# Reviewing a minibinder against a leucine-rich repeat protein from Eggerthella

The surface covered here is built from loops. It offers an exposed phenylalanine with small and aliphatic neighbors, a patch containing histidines and aromatic rings, and charged residues of both signs around them. It belongs to a leucine-rich repeat domain-containing protein from Eggerthella, a family in which short repeats stack into an elongated, usually curved fold. The binder is a minibinder of 63 residues.

Target sequence: MKKSVLDSSINWEFNQFDGTLRISGTGKMPRFTQNKESGGFDDNPWNPIKNEIATLIVDEGVVSVSGAAFWKCKNLTRAIMPHVLHIHAGAFYECSALEEVAVEEIVTVGEGAFENCSSLRRIAPELSPSAKRKIESLVFVDECAFSGCESLDSVTFSNLKAIGRGAFYRCSSLQSVSCERLSSIAEHAFRECSSLSECRVCNGCVIAEGAFSKSALSSPTKFID

Starting design: MEPLYFLFQNAKDKSKYPVYILYEDGTYVEAPAIKEDYGDYAIITIQGRKFVKRKYEDIEELN

Folding the sequences together gives this model.
């Protein structure tokens, strides 16, 4: 049964038999607020079933995933959201079983949006194993956005402009990064990327303190084209 | 337009952050910001305007 999100034009529906949460409608997902007494997000309508969600589908028309919307959804394995433009702060914080994310039109990834998604290995326009992993739309990756994504082995964000502090902190399986328009790398952005052997960035990229500390790579290869 | 704000710490001056302000038409600008960190939250000043940033929440302007 389809239900409105906080009386907005965004709706949700959960299939209890296969664990699929479907978000539909048009516009921005409403903001959820933190309940400081419980440390939770009380007005998140799927919070009572968050541990039953295995697959997230965000339909075309829905342009954002709100902050903490899927905070600690421990059994979520796939998120299919090719038309989402903005993933807000903490949206998938500690989704430790999340393996694959389909995004194509994504523009921004907020603070800690995928922090400690330790099983996340694939970010691509399609979930097909042979599909390209190139994401052309992403412009900003905020602080700690992929911190602790220990299974992520490569990223190609061809139009990425800047990344925040610790954005890939402890991405210990990350072997290569191709962000040829990237011109600002904040403090500790690739700290403890212990497998990182290739990083391609803009020729004039400003690299902050500790960006590659404890990584296999002391500095990136600049893009010459 | 209702912008989105992205804070990136200055490599040489940790007390100052460049802010990228992203507009709905996809354009963005860079502006200086001052961050005052109080642990559970920070106050961000961008061109005289004050914002609050809490961990794992989007930035919000103080009125």
């Amino acid at each position: 049964m389809k239900k409105s999100v906080l009386d907005s034009s965004i709706n949700w529906e959960f299939n209890q038999f296969d664990g699929t949460l479907r978000i539909s409608g048009t516009g921005k997902m409403p903001r959820f607020t933190q309940n400081k007494e419980s440390g939770g997000f009380d007005d998140n309508p799927w919070n009572p079933i968050k541990n039953e969600i295995a697959t997230l589908i965000v339909d075309e028309g829905v342009v954002s995933v709100s902050g903490a919307a899927f905070w600690k959804c421990k059994n979520l394995t796939r998120a299919i959201m090719p038309h989402v433009l903005h993933i807000h702060a903490g949206a998938f914080y500690e989704c430790s079983a999340l393996e694959e994310v389909a995004v194509e039109e994504i523009v921004t990834v907020g603070e800690g949006a995928f922090e400690n998604c330790s099983s996340l290995r694939r970010i691509a326009p399609e979930l097909s194993p042979s599909a390209k992993r190139k994401i052309e739309s992403l412009v900003f990756v905020d602080e700690c956005a992929f911190s602790g994504c220990e299974s992520l082995d490569s990223v190609t964000f061809s139009n990425l402009k800047a990344i925040g502090r610790g954005a890939f902190y402890r991405c210990s399986s990350l072997q290569s990064v191709s962000c040829e328009r990237l011109s600002s790398i904040a403090e500790h952005a690739f700290r403890e990327c212990s497998s990182l052997s290739e990083c391609r960035v803009c020729n004039g990229c400003v690299i902050a303190e500790g960006a590659f500390s404890k990584s296999a790579l002391s500095s990136p290869t600049k893009f010459i084209d | 337009m209702e912008p989105l704000y992205f804070l990136f710490q200055n490599a040489k001056d940790k007390s100052k952050y460049p802010v990228y302000i992203l507009y709905e038409d996809g354009t963005y600008v860079e502006a200086p910001a001052i961050k005052e960190d109080y642990g559970d939250y920070a106050i961000i000043t961008i061109q005289g305007r004050k914002f609050v940033k809490r961990k794992y929440e989007d930035i919000e302007e103080l009125n």

In the starting model, binder strand 1 lays L4, F6 and F8 across the target, from H86 and H88 through T108 to F140 and I163. Y20, L22 and Y28 add to the cover over F140. Near the binder's C-terminus, Y56 sits among W71, Y93, G112 and E115, while D58 meets H88 and A89. Salt bridges surround this core: binder K14 with target E187, E24 with K28, K53 with E111, and both E57 and E60 with R31.

All of these structures are models, and the effects on binding are predictions made by scoring the modelled interfaces; nothing has been measured. Each step below is compared with the current lead, which at first is the starting design.

## Step 1: F8→L

F8, on strand 1, rests against target residues F140, A162, I163 and G164. The replacement keeps a hydrophobic side chain but removes the aromatic ring.

The variant is a poorer predicted binder, so F8 stays. L8 has no steady contact with the target. Its neighbors rearrange: Y5 now meets T108 and L7 meets F140, while F6 loses T108, F140 and D142. Leucine probably offers too little flat surface to replace the ring.

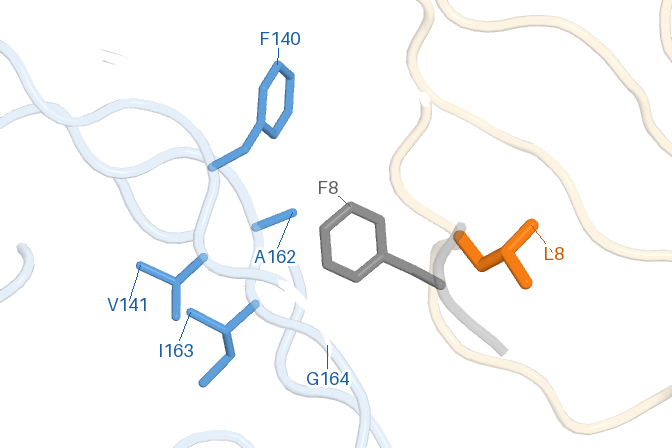
Close-up of F8→L beside target residues F140, V141, A162, I163 and G164, with the old side chain in gray, the new one in orange and the target's residues in blue. The close-ups each come from a single predicted structure, whose polar contacts are dashed; the text counts only contacts that most of the models share.

## Step 2: D58→N

D58 lies in the loop near the binder's C-terminus. Its side chain hydrogen-bonds to H88 and to the backbone of A89, and it also lies against H88. Asparagine is almost the same size but carries no charge.

This replacement is predicted to weaken binding, and D58 is kept. N58 holds on to H88 but loses the hydrogen bond to A89's backbone. Farther away, F6 loses D142 and F8 loses F140 and A162, while L7 picks up F140 and A162 and Q9 bonds to S184. The missing negative charge may matter, though the distant shifts blur the cause.

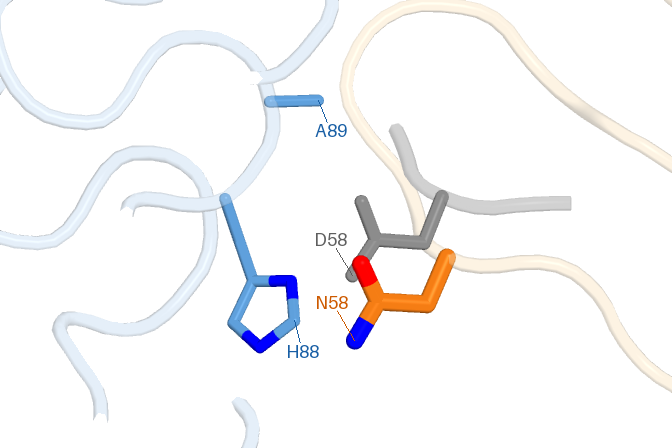
Close-up of D58→N with target residues H88 and A89.

## Step 3: K14→D

K14 sits in the loop after strand 1 and forms a salt bridge with target E187. Aspartate reverses its charge.

The variant scores below the current lead in the predictions, so K14 remains. D14 makes no steady contact, and strand 1 loosens as well: F6 loses F140 and D142, and F8 loses A162. The likely reason is simple, since an acid facing E187 would be repelled rather than attracted.

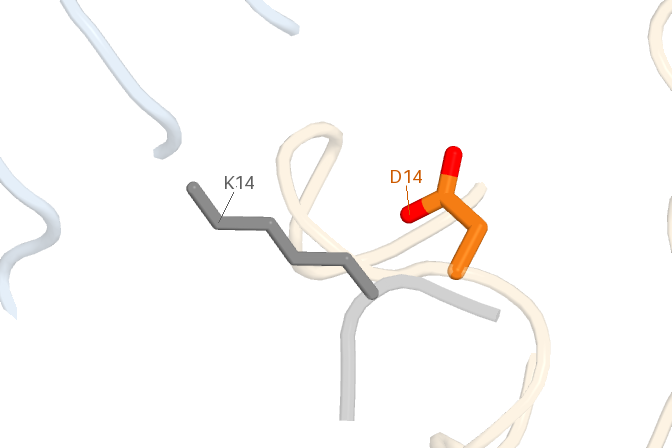
Close-up of K14→D, with the old binder laid onto the new pose; no target residue is close enough to be drawn.

## Step 4: D58→I

This step returns to D58, with its hydrogen bonds to H88 and A89's backbone. Isoleucine is hydrophobic, branched and unable to hydrogen-bond through its side chain.

The predicted loss is large, and D58 stays in the current lead. The model does not settle on a trustworthy placement for this variant, so its contacts cannot be read. Replacing a charged, hydrogen-bonding group with a greasy one is a plausible cause, but no more than that.

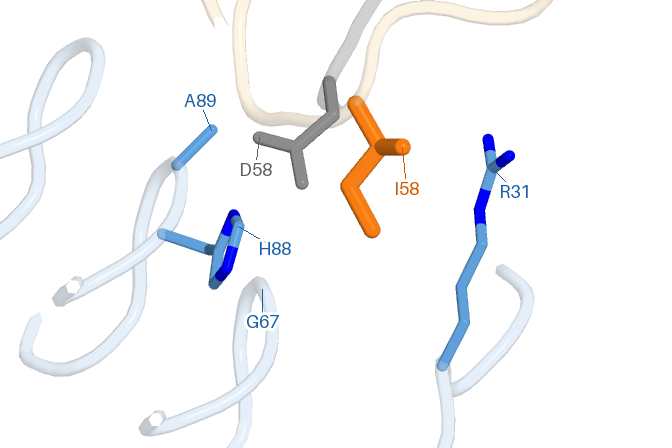
Close-up of D58→I, with the variant laid onto the earlier design's pose, near target residues R31, G67, H88 and A89.

## Step 5: F8→I

F8 is tested again, against the same target neighbors: F140, A162, I163 and G164. Isoleucine is another aliphatic side chain, this time branched close to the backbone.

It too is a poorer predicted binder, and F8 is retained. The whole pose shifts, and I8 has no steady target contact. Y5 gains T108 and L7 gains F140 and D142, while F6 gives up T108, F140 and D142. As with leucine, the loss of the aromatic ring is the probable cause.

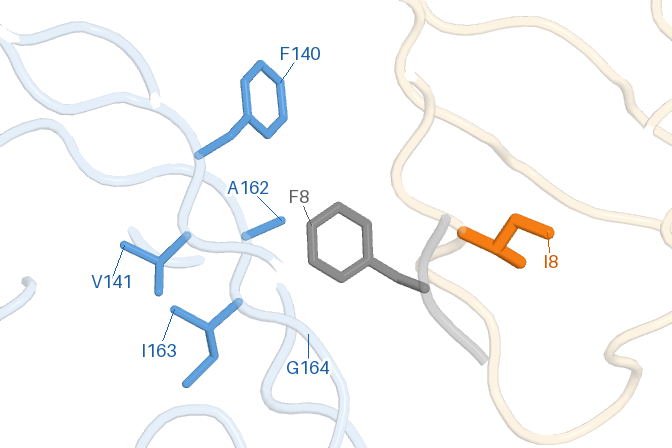
Close-up of F8→I beside target residues F140, V141, A162, I163 and G164.

## Step 6: D58→E

Glutamate keeps the negative charge of D58 but is one carbon longer. The contacts at stake are again those with H88 and the backbone of A89.

Binding is predicted to weaken, so the current lead is unchanged. The E58 side chain now hydrogen-bonds to the backbone of G67 and still lies against H88, but its earlier hydrogen bonds are gone. L22 gains T108 and E57 gains F41, whereas F6 loses T108 and F8 loses F140. The extra length may carry the acid past its original partners.

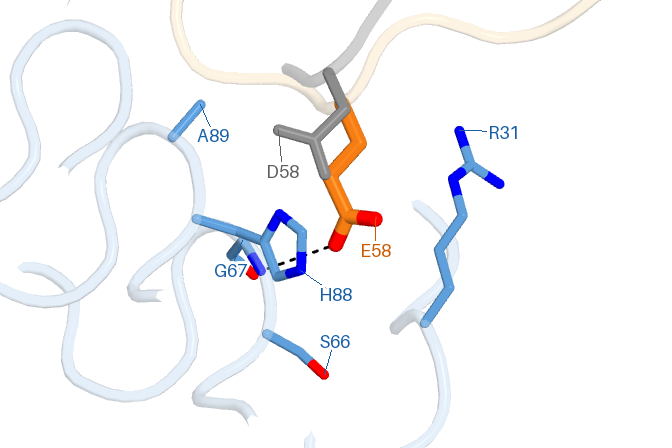
Close-up of D58→E with target residues R31, S66, G67, H88 and A89.

## Step 7: A11→I

A11 is in the loop between strands 1 and 2, where its small side chain touches A208. Isoleucine adds considerable bulk.

The variant scores below the current lead by prediction, leaving A11 in place. I11 has no steady contact with the target, and F6 loses D142. The added bulk may simply not fit where alanine does.

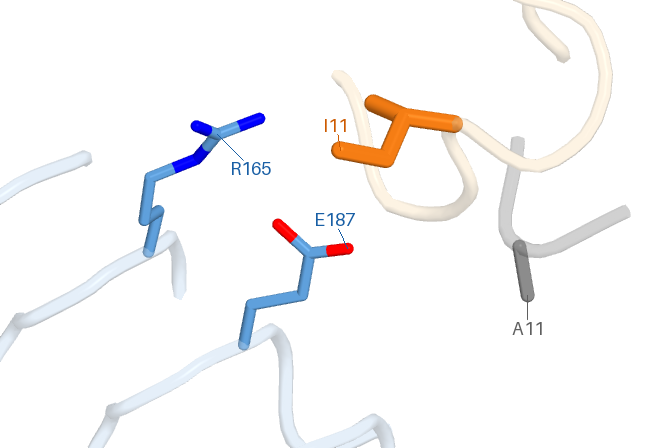
Close-up of A11→I, with the old binder laid onto the new pose, near target residues R165 and E187.

## Step 8: A11→P

The same loop position, with its contact to A208, now receives proline, which is compact and restricts the backbone.

This is a better predicted binder, and P11 is carried forward into the current lead. P11 touches both V206 and A208, and neighboring K12 also reaches V206. A stiffer loop with a modest nonpolar side chain could account for the gain.

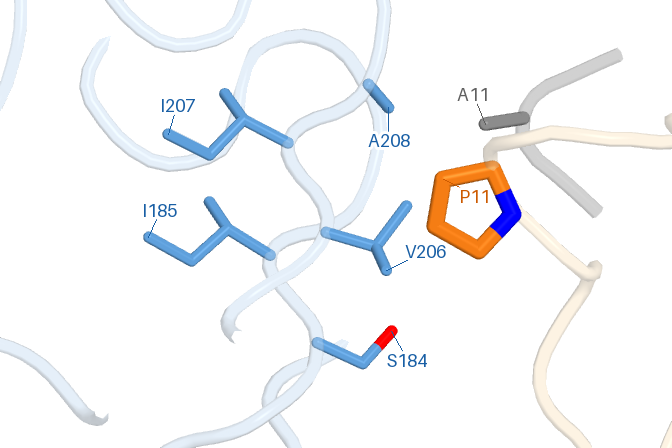
Close-up of A11→P with target residues S184, I185, V206, I207 and A208.

## Step 9: P18→T

P18 is on strand 2 and has no steady contact with the target. Threonine is polar, and unlike proline it has a backbone N–H.

The replacement is predicted to strengthen binding, so T18 joins P11 in the current lead. T18 does not touch the target either. Elsewhere, the K12 side chain gains a hydrogen bond to the backbone of I207, and Y28 loses K161. Direct contacts at position 18 cannot explain the gain; threonine may suit a strand better than proline does.

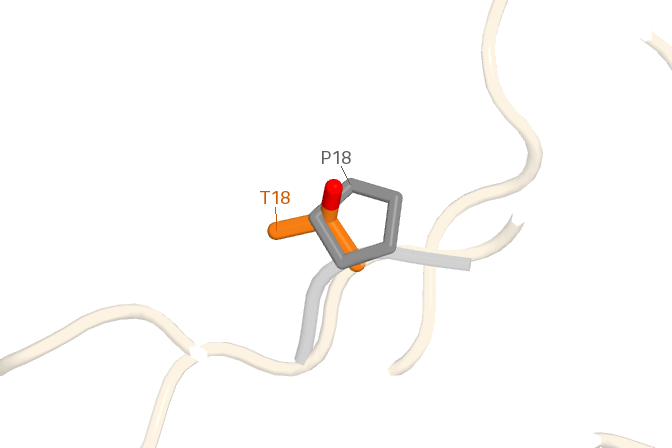
Close-up of P18→T; no target residue is close enough to be drawn.

## Step 10: D58→E

This replacement was seen in step 6, but the background now contains P11 and T18. D58 still bonds to H88 and to A89's backbone.

This time the variant scores level with the current lead in the predictions, and D58 is kept. E58 reproduces all three of the aspartate's contacts, while F6 loses D142. Keeping both the charge and the hydrogen bonds fits the even result, and the contrast with step 6 shows that the background matters.

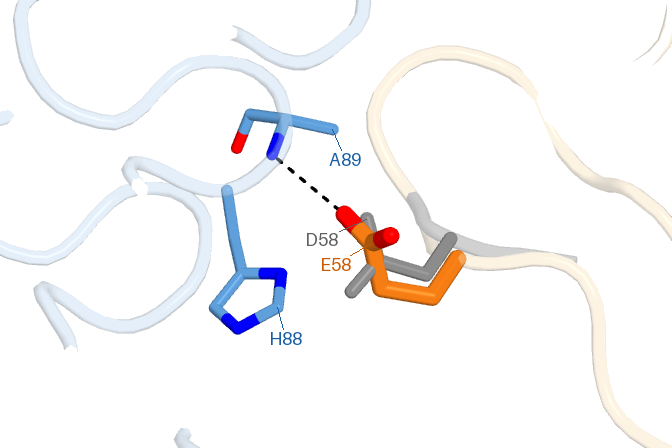
Close-up of D58→E in the later background, with target residues H88 and A89.

## Step 11: L22→Q

L22, on strand 2, has only slight contact with H86, V107 and T108 in the current lead. Glutamine exchanges a greasy side chain for a polar one of similar length.

Predicted binding is essentially unchanged, and L22 stays. Q22 makes similarly light contact and also comes near F140. K14 gains a salt bridge with E209, but K12 loses its hydrogen bond to I207. With so little contact at position 22, polarity there probably counts for little.

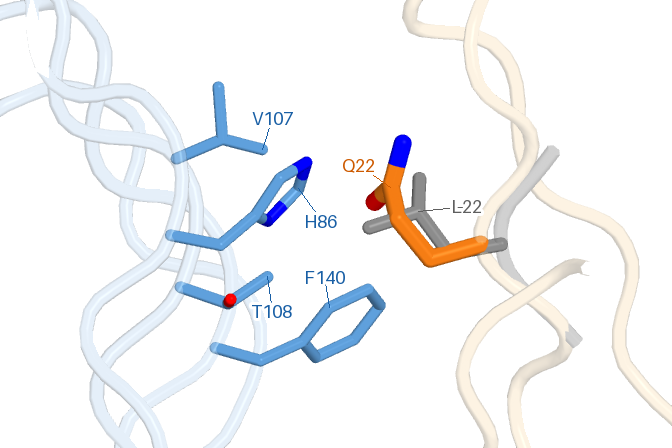
Close-up of L22→Q with target residues H86, V107, T108 and F140.

## Step 12: E60→A

E60, in the C-terminal loop, forms a salt bridge with target R31 and lies against it. Alanine removes both the charge and most of the side chain.

The predictions place the variant on a par with the current lead, which keeps E60. A60 has no steady target contact. The lost salt bridge is apparently worth little here, perhaps because water already satisfies such charges well.

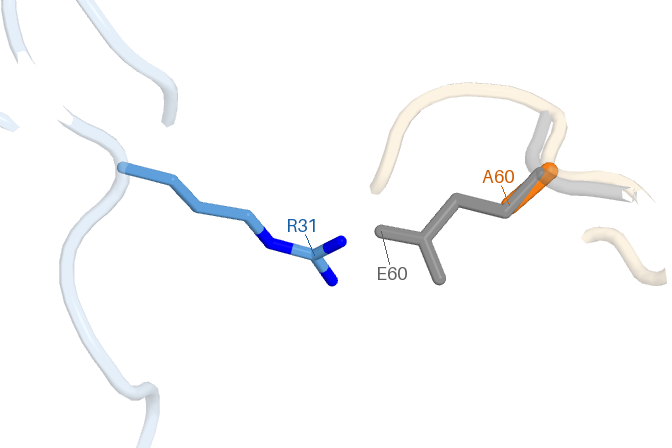
Close-up of E60→A with target residue R31.

## Step 13: E2→Q

E2, near the binder's N-terminus, comes only marginally close to K28. Glutamine retains the approximate shape but drops the charge.

No real change in binding is predicted, and E2 remains. Q2 is just as loosely placed beside K28, while E57 gains a salt bridge with R31. The original contact was probably too weak for its charge to matter much.

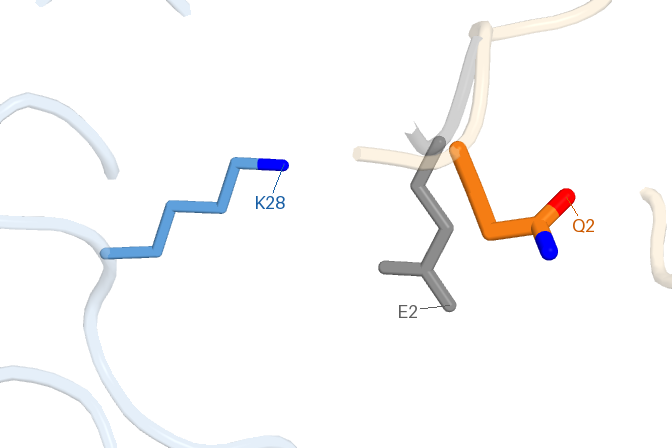
Close-up of E2→Q with target residue K28.

## Step 14: F6→Y

F6, at the center of strand 1, contacts T108, F140 and D142. Tyrosine keeps the ring and adds a hydroxyl.

The variant is neither a better nor a poorer predicted binder, so F6 stays. Y6 remains against T108 and F140 and gains a hydrogen bond to T108, but its contact with D142 disappears. The preserved ring likely explains why the change is tolerated.

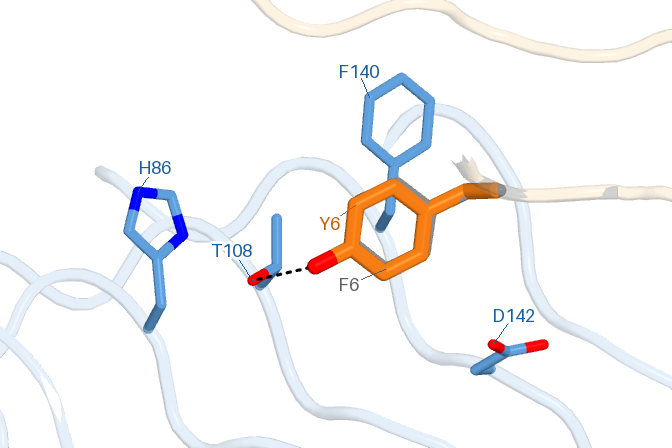
Close-up of F6→Y with target residues H86, T108, F140 and D142.

## Step 15: D58→M

Position 58 now receives methionine, which is uncharged, flexible and hydrophobic. It takes the place of an aspartate bonded to H88 and A89's backbone.

The predicted score holds steady, and D58 is retained. M58 still lies against H88 but makes neither hydrogen bond. E57 gains a salt bridge with R31, F6 loses D142, and Y56 loses its packing against E115. The contacts alone do not explain why these losses carry no predicted penalty.

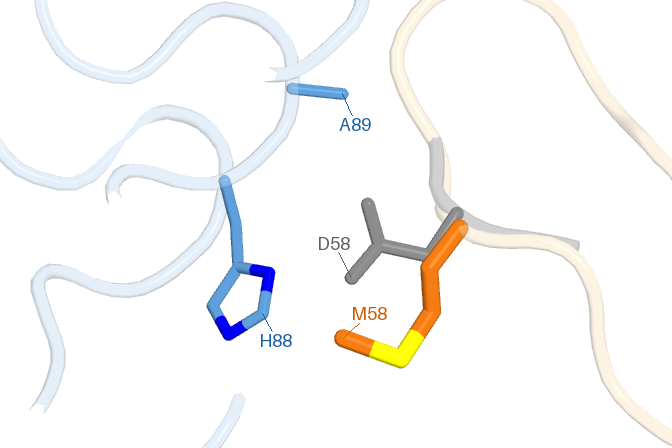
Close-up of D58→M with target residues H88 and A89.

## Step 16: Y56→S

Y56, in the C-terminal loop, nestles among W71, Y93, G112 and E115. Its side chain hydrogen-bonds to E115, and its backbone hydrogen-bonds to E111. Serine is small and has no ring.

The variant is a poorer predicted binder, and Y56 is kept. S56 preserves only the backbone hydrogen bond to E111. Losing the large aromatic surface is the probable reason.

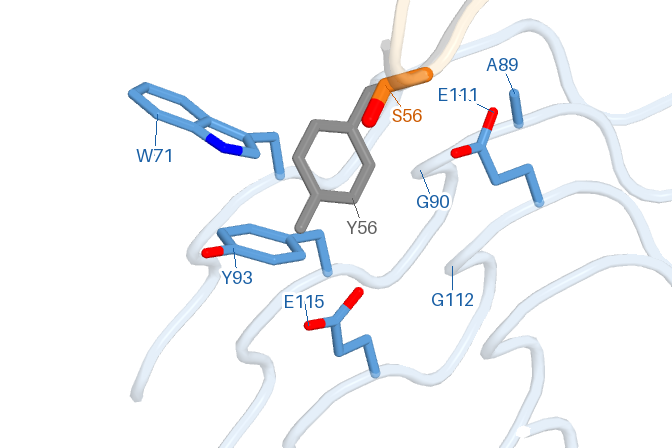
Close-up of Y56→S with target residues W71, A89, G90, Y93, E111, G112 and E115.

## The final design

The overall best is the starting design with A11→P + P18→T. It scores far above the start in the predictions, and its modelled interface is confident.

Final design: MEPLYFLFQNPKDKSKYTVYILYEDGTYVEAPAIKEDYGDYAIITIQGRKFVKRKYEDIEELN

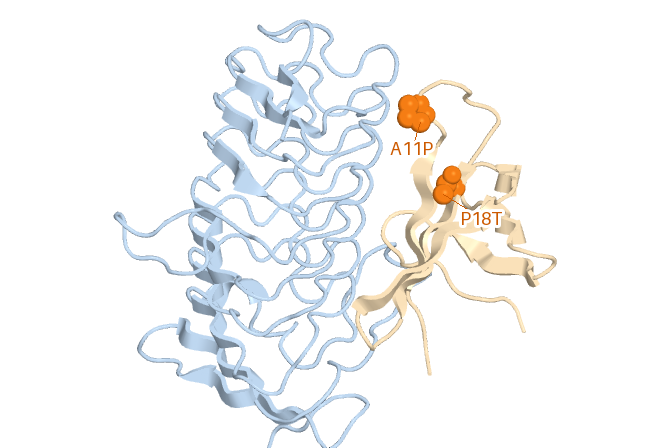
The whole final complex, with the target in pale blue, the binder in pale orange and the side chains that differ from the start shown as orange spheres.

## What this target wants from a binder

The predictions favor aromatic side chains at the core. Position 8 should stay phenylalanine against F140, A162, I163 and G164, since both aliphatic replacements score lower. Position 6 also holds a ring over T108 and F140, and tyrosine serves there about as well as phenylalanine. Position 56 needs its tyrosine among W71, Y93, G112 and E115; a small side chain is best avoided.

In the loop facing V206 and A208, position 11 favors compact, rigid proline over bulky isoleucine. Position 14 calls for a positive charge near E187, not an acid. Threonine is preferred at position 18, although it acts without touching the target.

Position 58 needs more caution. Aspartate is never beaten there, and asparagine and especially isoleucine score lower in the starting background. Yet glutamate and methionine match it once P11 and T18 are present, so its hydrogen bonds to H88 and A89 are not clearly essential.

Positions 2, 22 and 60 tolerate the replacements tried, which makes them reasonable places to adjust other properties. One open question is binder R54, which sits close to target K36 with the same charge; a neutral or acidic side chain there is untested.